The nanobody covers a mostly helical surface of its target, a nitrogen regulatory protein of the P-II family from Flavobacterium. One stretch of helix offers charged lysine and glutamate side chains among a few hydrophobic ones. Another is rich in small alanines and serines and ends in a loop bearing a leucine and an aspartate. All structures and outcomes described here are computed predictions, not measurements.

Target sequence: MKLILITAISDYQKAIQEVLKKIGVKHYSFHDVHGYTQESQQEIEDNWFGAEIPSTDSVLFHIFLEDTQYDALTEAVQSLNASLDSESKVHVISLKIENHV

Starting nanobody: ELQLVESGGGLVQAGGSLTVSCAASGSGSNPIAMGWSRQAPGKERELVAEILTSTFKTYADTVKGRFTISRDNAKNTLYLQMNSLKPEDTAMYYCAALGLDRRRLELVDYWGQGTQVTVSG

A model of the two together, with the target as the first chain:
Amino acid sequence: MKLILITAISDYQKAIQEVLKKIGVKHYSFHDVHGYTQESQQEIEDNWFGAEIPSTDSVLFHIFLEDTQYDALTEAVQSLNASLDSESKVHVISLKIENHV
Amino acid sequence: ELQLVESGGGLVQAGGSLTVSCAASGSGSNPIAMGWSRQAPGKERELVAEILTSTFKTYADTVKGRFTISRDNAKNTLYLQMNSLKPEDTAMYYCAALGLDRRRLELVDYWGQGTQVTVSG
């Protein structure tokens, strides 16, 4: 069993939920987060008035996944990302679970 | 827009074999999953086979061991090899794909027009 984290901009929340349904994930949680990407140092310096730090409305999913489902999830997300026209992609991170109760 | 066109249906004798094909085309879509469903007269459409990954394939119990689903990514074509055909396999066979609708940012089902398979005898 692995802990899976999925991050993406909020626009992709529904598509991610549909992927999870398709591969048979029955239980997961998600919540809104603020995404941040550091702009280049030149862009920061060109804005000497100290504009607000930009953030992106994003979602973070927490999923406990059996090892046998991981390949299906990663392949489905790769297909989803290939269908997207934007630079903003869905990211999947897997963590081994040391202990749980 | 993802488009699906089936071919290869026809009349076959019981015990025979037939392959149906589905050509997928469209503006760069990569479907998450592809599959075959069938609908016999007076019955609900039922899933026959589905392929999610190169190693993850699902079959209806009624066709296991007789039917093989495969996908040729180079040709963007889905196949269903049907062996040991029975009169009960007579149906309209539909290709289906689950893909991203880029305008809605949702996964939607795409369907072909269907190809008729008739098993006599």
């Amino acid at each position: 069993m692995k802990l899976i984290l999925i991050t993406a901009i909020s626009d992709y929340q529904k598509a991610i939920q549909e992927v999870l349904k398709k591969i048979g994930v029955k239980h997961y949680s998600f919540h809104d987060v603020h995404g941040y990407t550091q702009e280049s140092q030149q862009e920061i310096e060109d804005n000497w008035f100290g504009a607000e730090i930009p953030s992106t409305d994003s979602v973070l999913f927490h999923i406990f996944l059996e090892d046998t489902q991981y390949d299906a999830l990663t392949e489905a997300v790769q297909s989803l990302n290939a269908s997207l026209d934007s630079e903003s992609k869905v990211h999947v991170i897997s963590l081994k679970i040391e202990n749980h109760v | 827009e993802l488009q699906l066109v089936e071919s290869g249906g026809g009349l076959v004798q019981a015990g025979g074999s037939l392959t149906v094909s589905c050509a997928a085309s469209g503006s760069g879509s990569n479907p998450i999953a592809m599959g075959w469903s069938r609908q016999a007269p007076g019955k609900e459409r039922e899933l026959v086979a589905e392929i999610l990954t190169s190693t993850f394939k699902t079959y209806a119990d009624t066709v296991k061991g007789r039917f093989t689903i495969s996908r040729d990514n180079a040709k963007n074509t889905l196949y269903l090899q049907m062996n040991s055909l029975k009169p009960e396999d007579t149906a309209m066979y539909y290709c289906a794909a689950l893909g991203l609708d880029r305008r809605r940012l949702e996964l939607v089902d795409y369907w072909g027009q269907g190809t008729q398979v008739t098993v006599s005898g």

Residues are numbered sequentially along each chain, without an antibody numbering scheme. All three binding loops take part at the start. In CDR1, Ile32 rests on target Ala76, Ser79 and Leu80. In CDR2, Glu50 forms a salt bridge with target Lys22. CDR3 spans both stretches, with Leu100 against target Leu80, Ser83 and Leu84, and Leu107 against target Glu18. This design is the first lead.

## Variant 1

I32L+R102H ranks far below the starting design. No reliable pose emerges, so the new contacts are unknown. Leucine moves the branch point of a side chain that sat on target Ala76, Ser79 and Leu80, while the shorter, mostly neutral histidine is a poor substitute in Arg102's salt bridge with target Asp85. Either could be responsible.

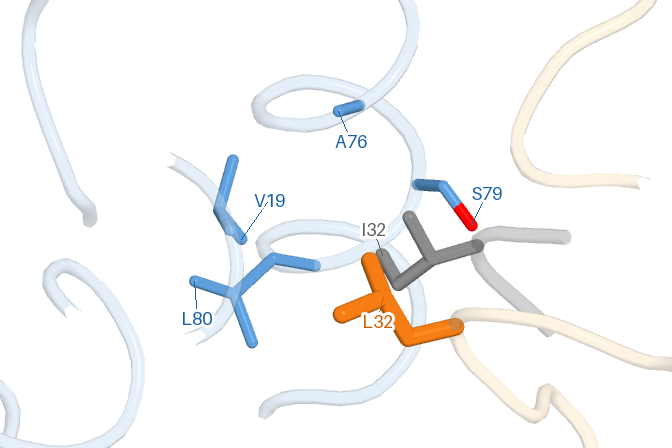
I32L near target Val19, Ala76, Ser79 and Leu80, with the old side chain gray, the new one orange and target residues blue. These views use one predicted model apiece and draw its polar contacts as dashes; the discussion ignores those that don't recur across predictions.

## Variant 2

T53L+L100Q+E106K+L107H also scores far below the start, and it cannot be placed confidently on the target. Two CDR3 leucines that supplied nonpolar contact become polar. Binder Glu106, which paired with target Lys14, reverses its charge, and position 53 grows beside target Ala72 and Glu75. Each is a plausible cost, but their shares cannot be separated.

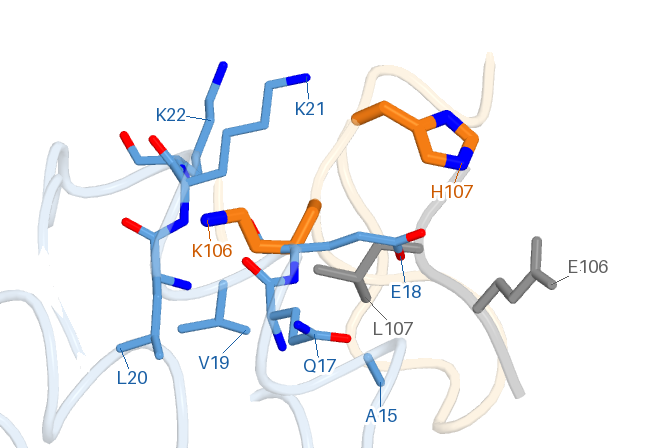
L107H and E106K laid onto the earlier pose, near target Ala15, Glu18, Val19 and Lys22.

## Variant 3

The modelled interface deteriorates with L98I+R102K. Both CDR3 mutations are conservative: Ile98 still touches target Lys22, and Lys102 keeps the salt bridge to target Asp85, although its packing shifts to Ser83. Binder Leu52 even gains contact with target Ile23. These contacts do not explain the decline, and the starting design remains the current lead.

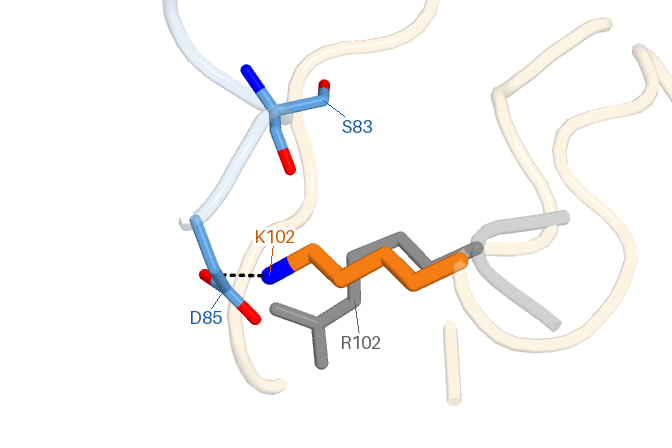
R102K beside target Ser83 and Asp85.

## Variant 4

T53G ranks higher and becomes the current lead. In CDR2, Thr53 lay against target Ala72 and Glu75, whereas glycine only grazes Glu75. Its neighbours gain, however: Leu52 reaches target Ile23, and Ser54 makes a backbone hydrogen bond to Glu75. Removing the branched side chain probably gives the loop room or flexibility to settle against the target. A residue can make contacts and still hold its loop back.

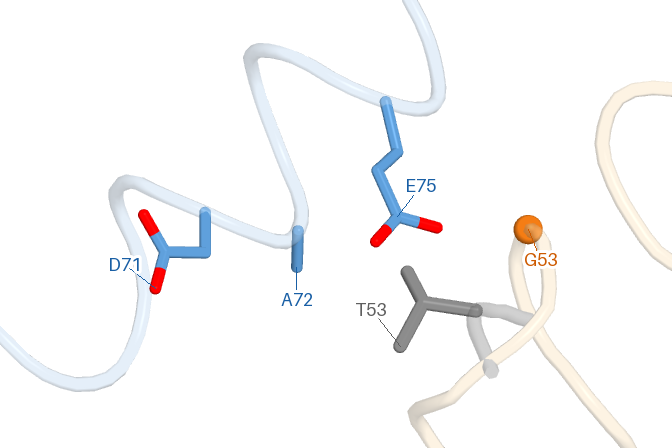
T53G beside target Asp71, Ala72 and Glu75.

## Variant 5

G53N+F56R+L98G+L107F ranks far worse than the current lead and yields no trustworthy pose. The mutations return a side chain to position 53 and put a charge where binder Phe56 lay on target Asp71 and Ala72. They also strip away the leucine against target Lys22 and enlarge the one against Glu18 and Val19. Disturbing CDR2 and CDR3 together may leave too little of the original fit.

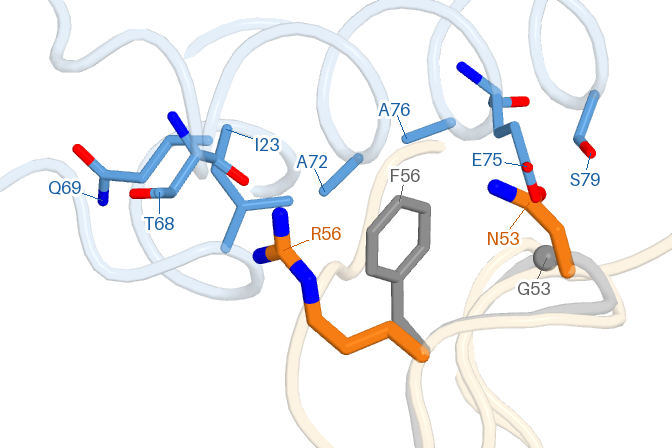
F56R and G53N laid onto the earlier pose, near target Thr68, Ala72, Glu75 and Ala76.

## Variant 6

N30P+L52Y+T58N+L107N is predicted to be very harmful, and its position on the target is uncertain. Binder Thr58 had no steady contact, but Asn30 touched target Ala82 and Ser83, and Leu52 touched Ile23 and Ala72. Binder Leu107 has now been replaced in three sharply worse variants. That suggests its fit against target Glu18 and Val19 matters, though other mutations accompany it each time.

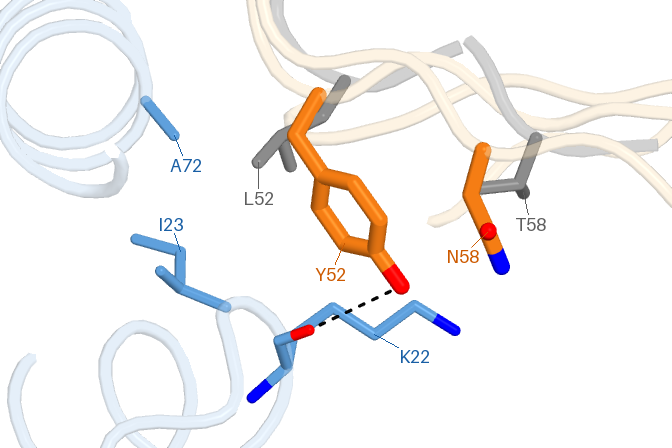
L52Y and T58N with target Lys22, Ile23 and Ala72.

## Variant 7

S54K+L98A scores below the current lead. Lys54 keeps the backbone hydrogen bond to target Glu75 but gains no salt bridge from its charge. Ala98 still touches target Lys22. Elsewhere, binder Ala33 and Leu52 gain contacts with Lys22 and Ala76 respectively, while Leu107 loses target Val19. Shrinking position 98 may loosen CDR3, but the lysine could also contribute.

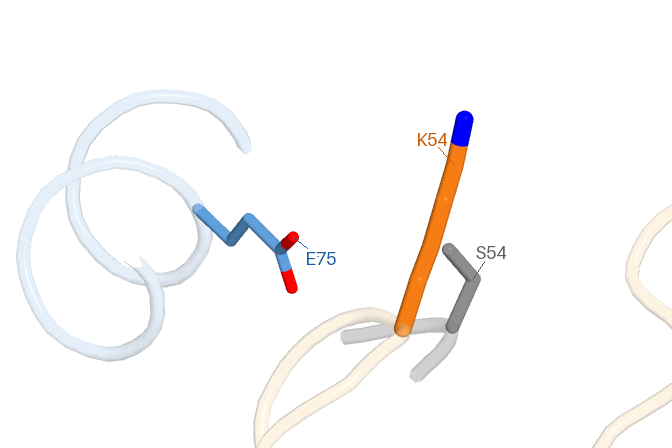
S54K beside target Glu75.

## Variant 8

With I32Y+E50Y+G53R+L105F, the design ranks far lower. No dependable pose is available to inspect, but every mutation adds bulk, so crowding is a reasonable guess. Aromatic rings replace binder Ile32, against target Ala76 and Ser79, and Leu105, against Asp11 and Tyr12. Arginine takes the glycine's place, and Tyr50 cannot form the salt bridge that Glu50 made with target Lys22.

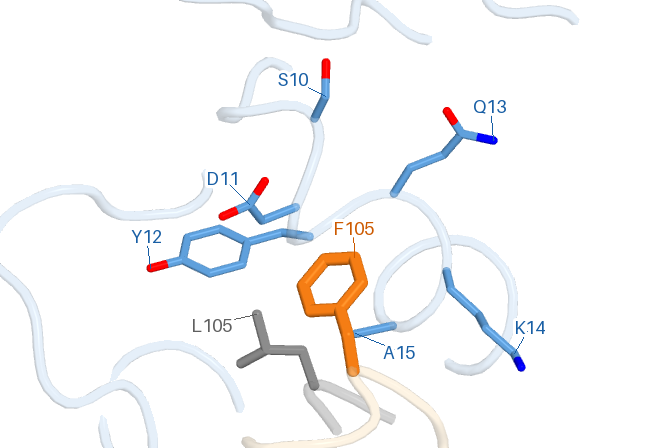
L105F laid onto the earlier pose, near target Asp11, Tyr12, Lys14 and Ala15.

## Variant 9

L52Y+T55S is predicted to be harmless, ranking about level with the current lead, and is not carried forward. In CDR2, Tyr52 keeps leucine's contacts with target Ile23 and Ala72 and adds Lys22. Ser55 retains a hydroxyl and, like threonine, hydrogen bonds to target Glu75. An extra contact does not guarantee a higher rank.

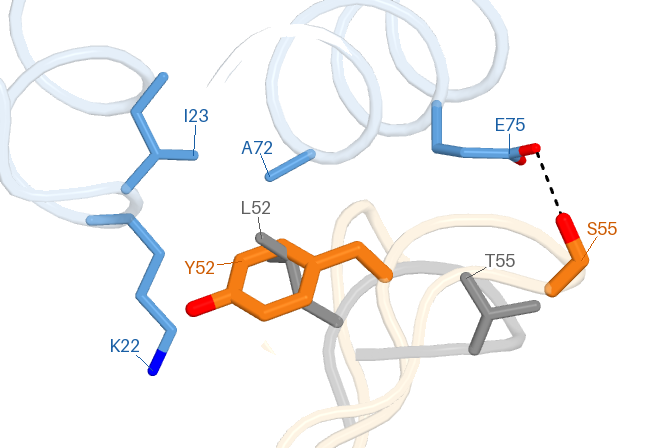
L52Y and T55S with target Lys22, Ile23, Ala72 and Glu75.

## Variant 10

The modelled interface improves with F56H+L100F, and both join T53G in the current lead. In CDR3, Phe100 keeps the contacts with target Leu80, Ser83 and Leu84 and extends to Tyr12 and Ala15, while binder Leu105 gives up Tyr12. In CDR2, His56 stays on target Ala72 but loses Asp71. A ring spanning the largely nonpolar patch between the helices is the likelier source of the gain, though neither mutation is tested alone.

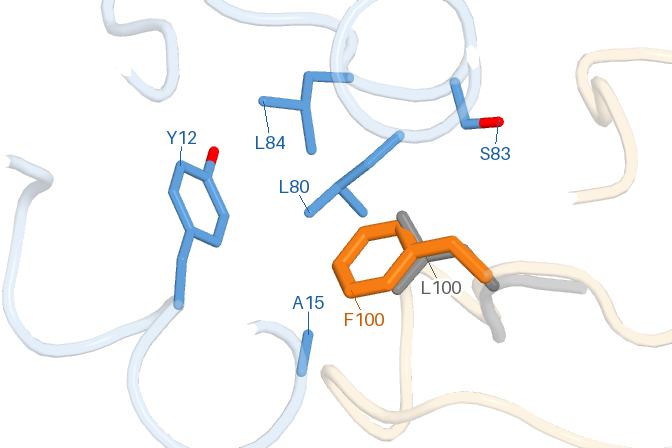
L100F among target Tyr12, Ala15, Leu80, Ser83 and Leu84.

## Variant 11

L52W+T55N ranks worse than the current lead. Tryptophan adds target Lys22 and Ala76 to leucine's contacts, but Asn55 loses the hydrogen bond to Glu75. Target Lys22 changes its salt-bridge partner from binder Glu50 to Asp109. Farther away, binder Asn30 loses target Ala82 and Phe100 loses Tyr12. The large ring may win local contact at the expense of the wider fit, and the missing hydrogen bond may add to the cost.

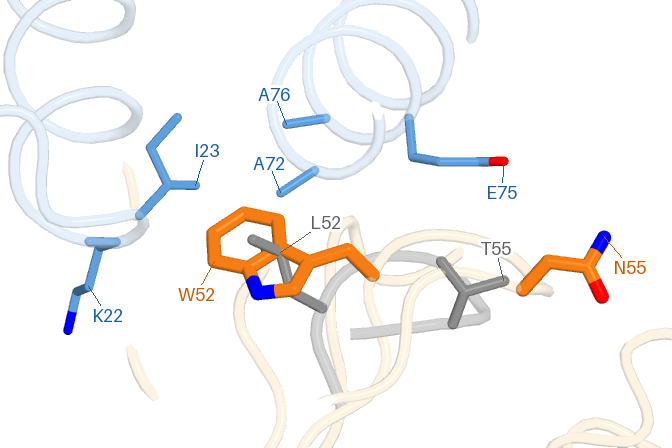
L52W and T55N with target Lys22, Ile23, Ala72, Glu75 and Ala76.

## Variant 12

N30P+A33V+L52Y+E106S scores above the current lead and replaces it. Val33 rests against target Lys22, which alanine only brushed. Tyr52 hydrogen bonds to that lysine's backbone while staying on Ile23 and Ala72. Ser106 still touches target Lys14 and gives up the salt bridge, but it also removes a negative charge near target Glu18. Pro30 keeps target Ala82 but loses Ser79 and the backbone hydrogen bond to Ser83, which binder Ser29 now touches.

A closer fit around Lys22 and less repulsion may outweigh the losses. N30P and L52Y also appeared in variant 6, so a poor combination does not condemn each of its members.

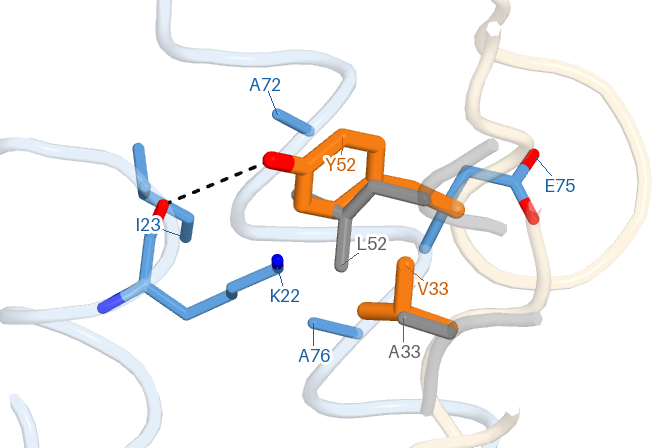
L52Y and A33V with target Lys22, Ile23, Ala72, Glu75 and Ala76.

## Variant 13

T55S+G99V is predicted to be helpful, and both mutations enter the current lead. Ser55 preserves the hydrogen bond to target Glu75, and neighbouring Ser54 gains another to the same residue. Position 99 in CDR3 has no steady target contact before or after. Valine might restrain that loop, or the gain might lie in CDR2, although T55S brought no evident benefit alongside L52Y in variant 9.

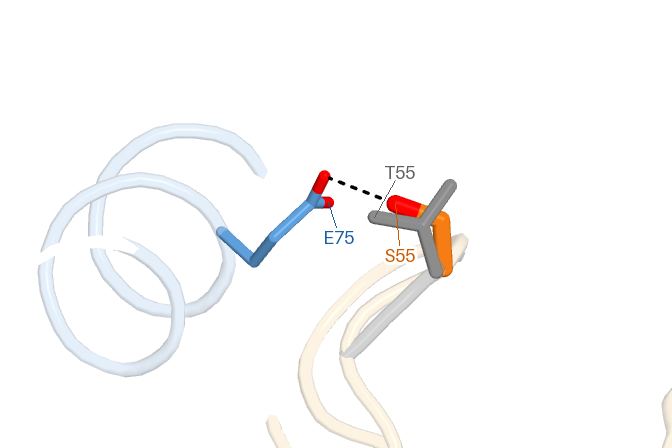
T55S beside target Glu75.

## Variant 14

Y52M+S54R ranks lower than the current lead. Met52 touches target Ala72 and Ala76, but it loses Ile23 and has no hydroxyl to bond to the Lys22 backbone. Arg54 keeps the backbone hydrogen bond to target Glu75 but loses serine's additional one, and no salt bridge takes its place. The loss of these well-placed polar contacts is a likely cause.

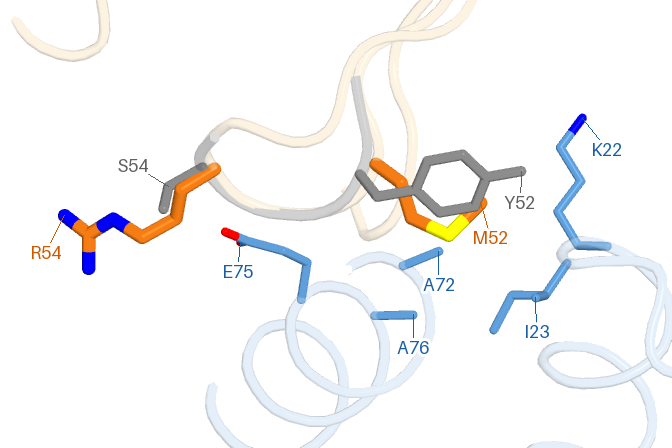
Y52M and S54R with target Lys22, Ile23, Ala72, Glu75 and Ala76.

## Variant 15

The modelled interface deteriorates sharply with P30I+I32Y+G53Y+S106R. Ile30 loses target Ala82, and Tyr32 exchanges Leu80 for Lys22. Tyr53 finds target Gln78, Ser79 and Ala82, while Arg106 pairs with Glu18 but brings a positive charge close to Lys14. Despite some new contacts elsewhere, binder Val33 leaves target Lys22, and Tyr52 moves off Ile23 and Ala72 onto Glu75. The two new tyrosines may be forcing CDR1 and CDR2 out of their earlier fit.

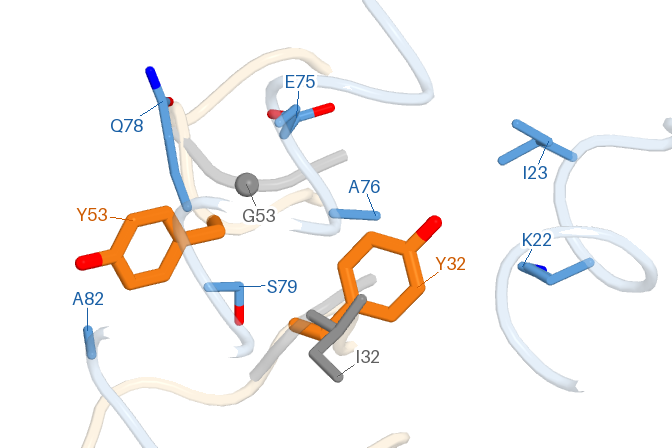
I32Y and G53Y with target Lys22, Ala76, Gln78, Ser79 and Ala82.

## Variant 16

P30D leaves the ranking essentially unchanged, and the current lead keeps its proline. In CDR1, Pro30 lay on target Ala82, whereas aspartate only skims Ser83. Since such different residues score alike, that contact appears to contribute little.

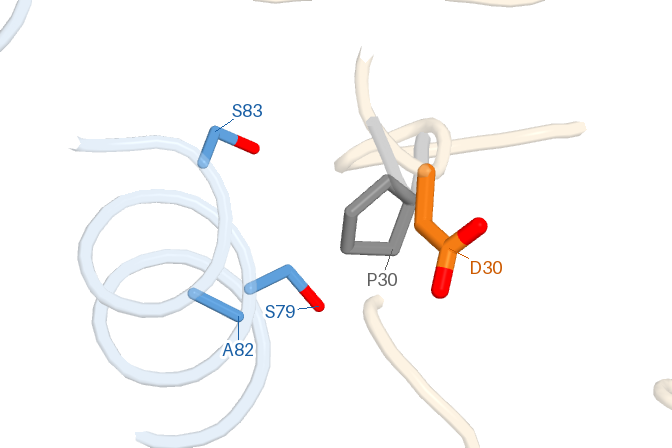
P30D near target Ser79, Ala82 and Ser83.

## What the predictions favor

The best design is variant 13, which ranks far above the start and has a confidently predicted interface. It carries N30P+A33V+L52Y+T53G+T55S+F56H+G99V+L100F+E106S.

Final nanobody: ELQLVESGGGLVQAGGSLTVSCAASGSGSPPIVMGWSRQAPGKERELVAEIYGSSHKTYADTVKGRFTISRDNAKNTLYLQMNSLKPEDTAMYYCAALVFDRRRLSLVDYWGQGTQVTVSG

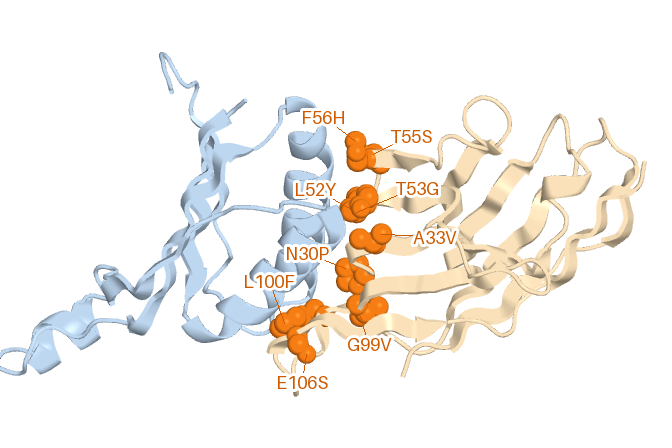
The final complex, with the target pale blue, the binder pale orange and side chains that differ from the start as orange spheres.

The predictions favor nonpolar side chains sized to this helical surface. Binder Phe100 reaches from target Tyr12 and Ala15 to Leu80 and Leu84, Ile32 covers Ala76, Ser79 and Leu80, and Leu107 lies on Glu18 and Val19. Target Lys22 is a focal point: binder Val33 and Leu98 press against it, Glu50 pairs with its charge, and Tyr52 bonds to its backbone.

Near target Glu75, they favor small residues, with glycine at binder position 53 and hydrogen-bonding serines at 54 and 55. A neutral residue seems to suit position 106, where either charge meets a like charge on target Lys14 or Glu18. Position 30 is more tolerant.

Only T53G is isolated as an improvement, so most of this advice is inferred from combinations. Those combinations argue against bulky residues at binder position 53, long positive side chains at 54, tryptophan or methionine at 52, and replacing Ile32, Leu98, Arg102 or Leu107.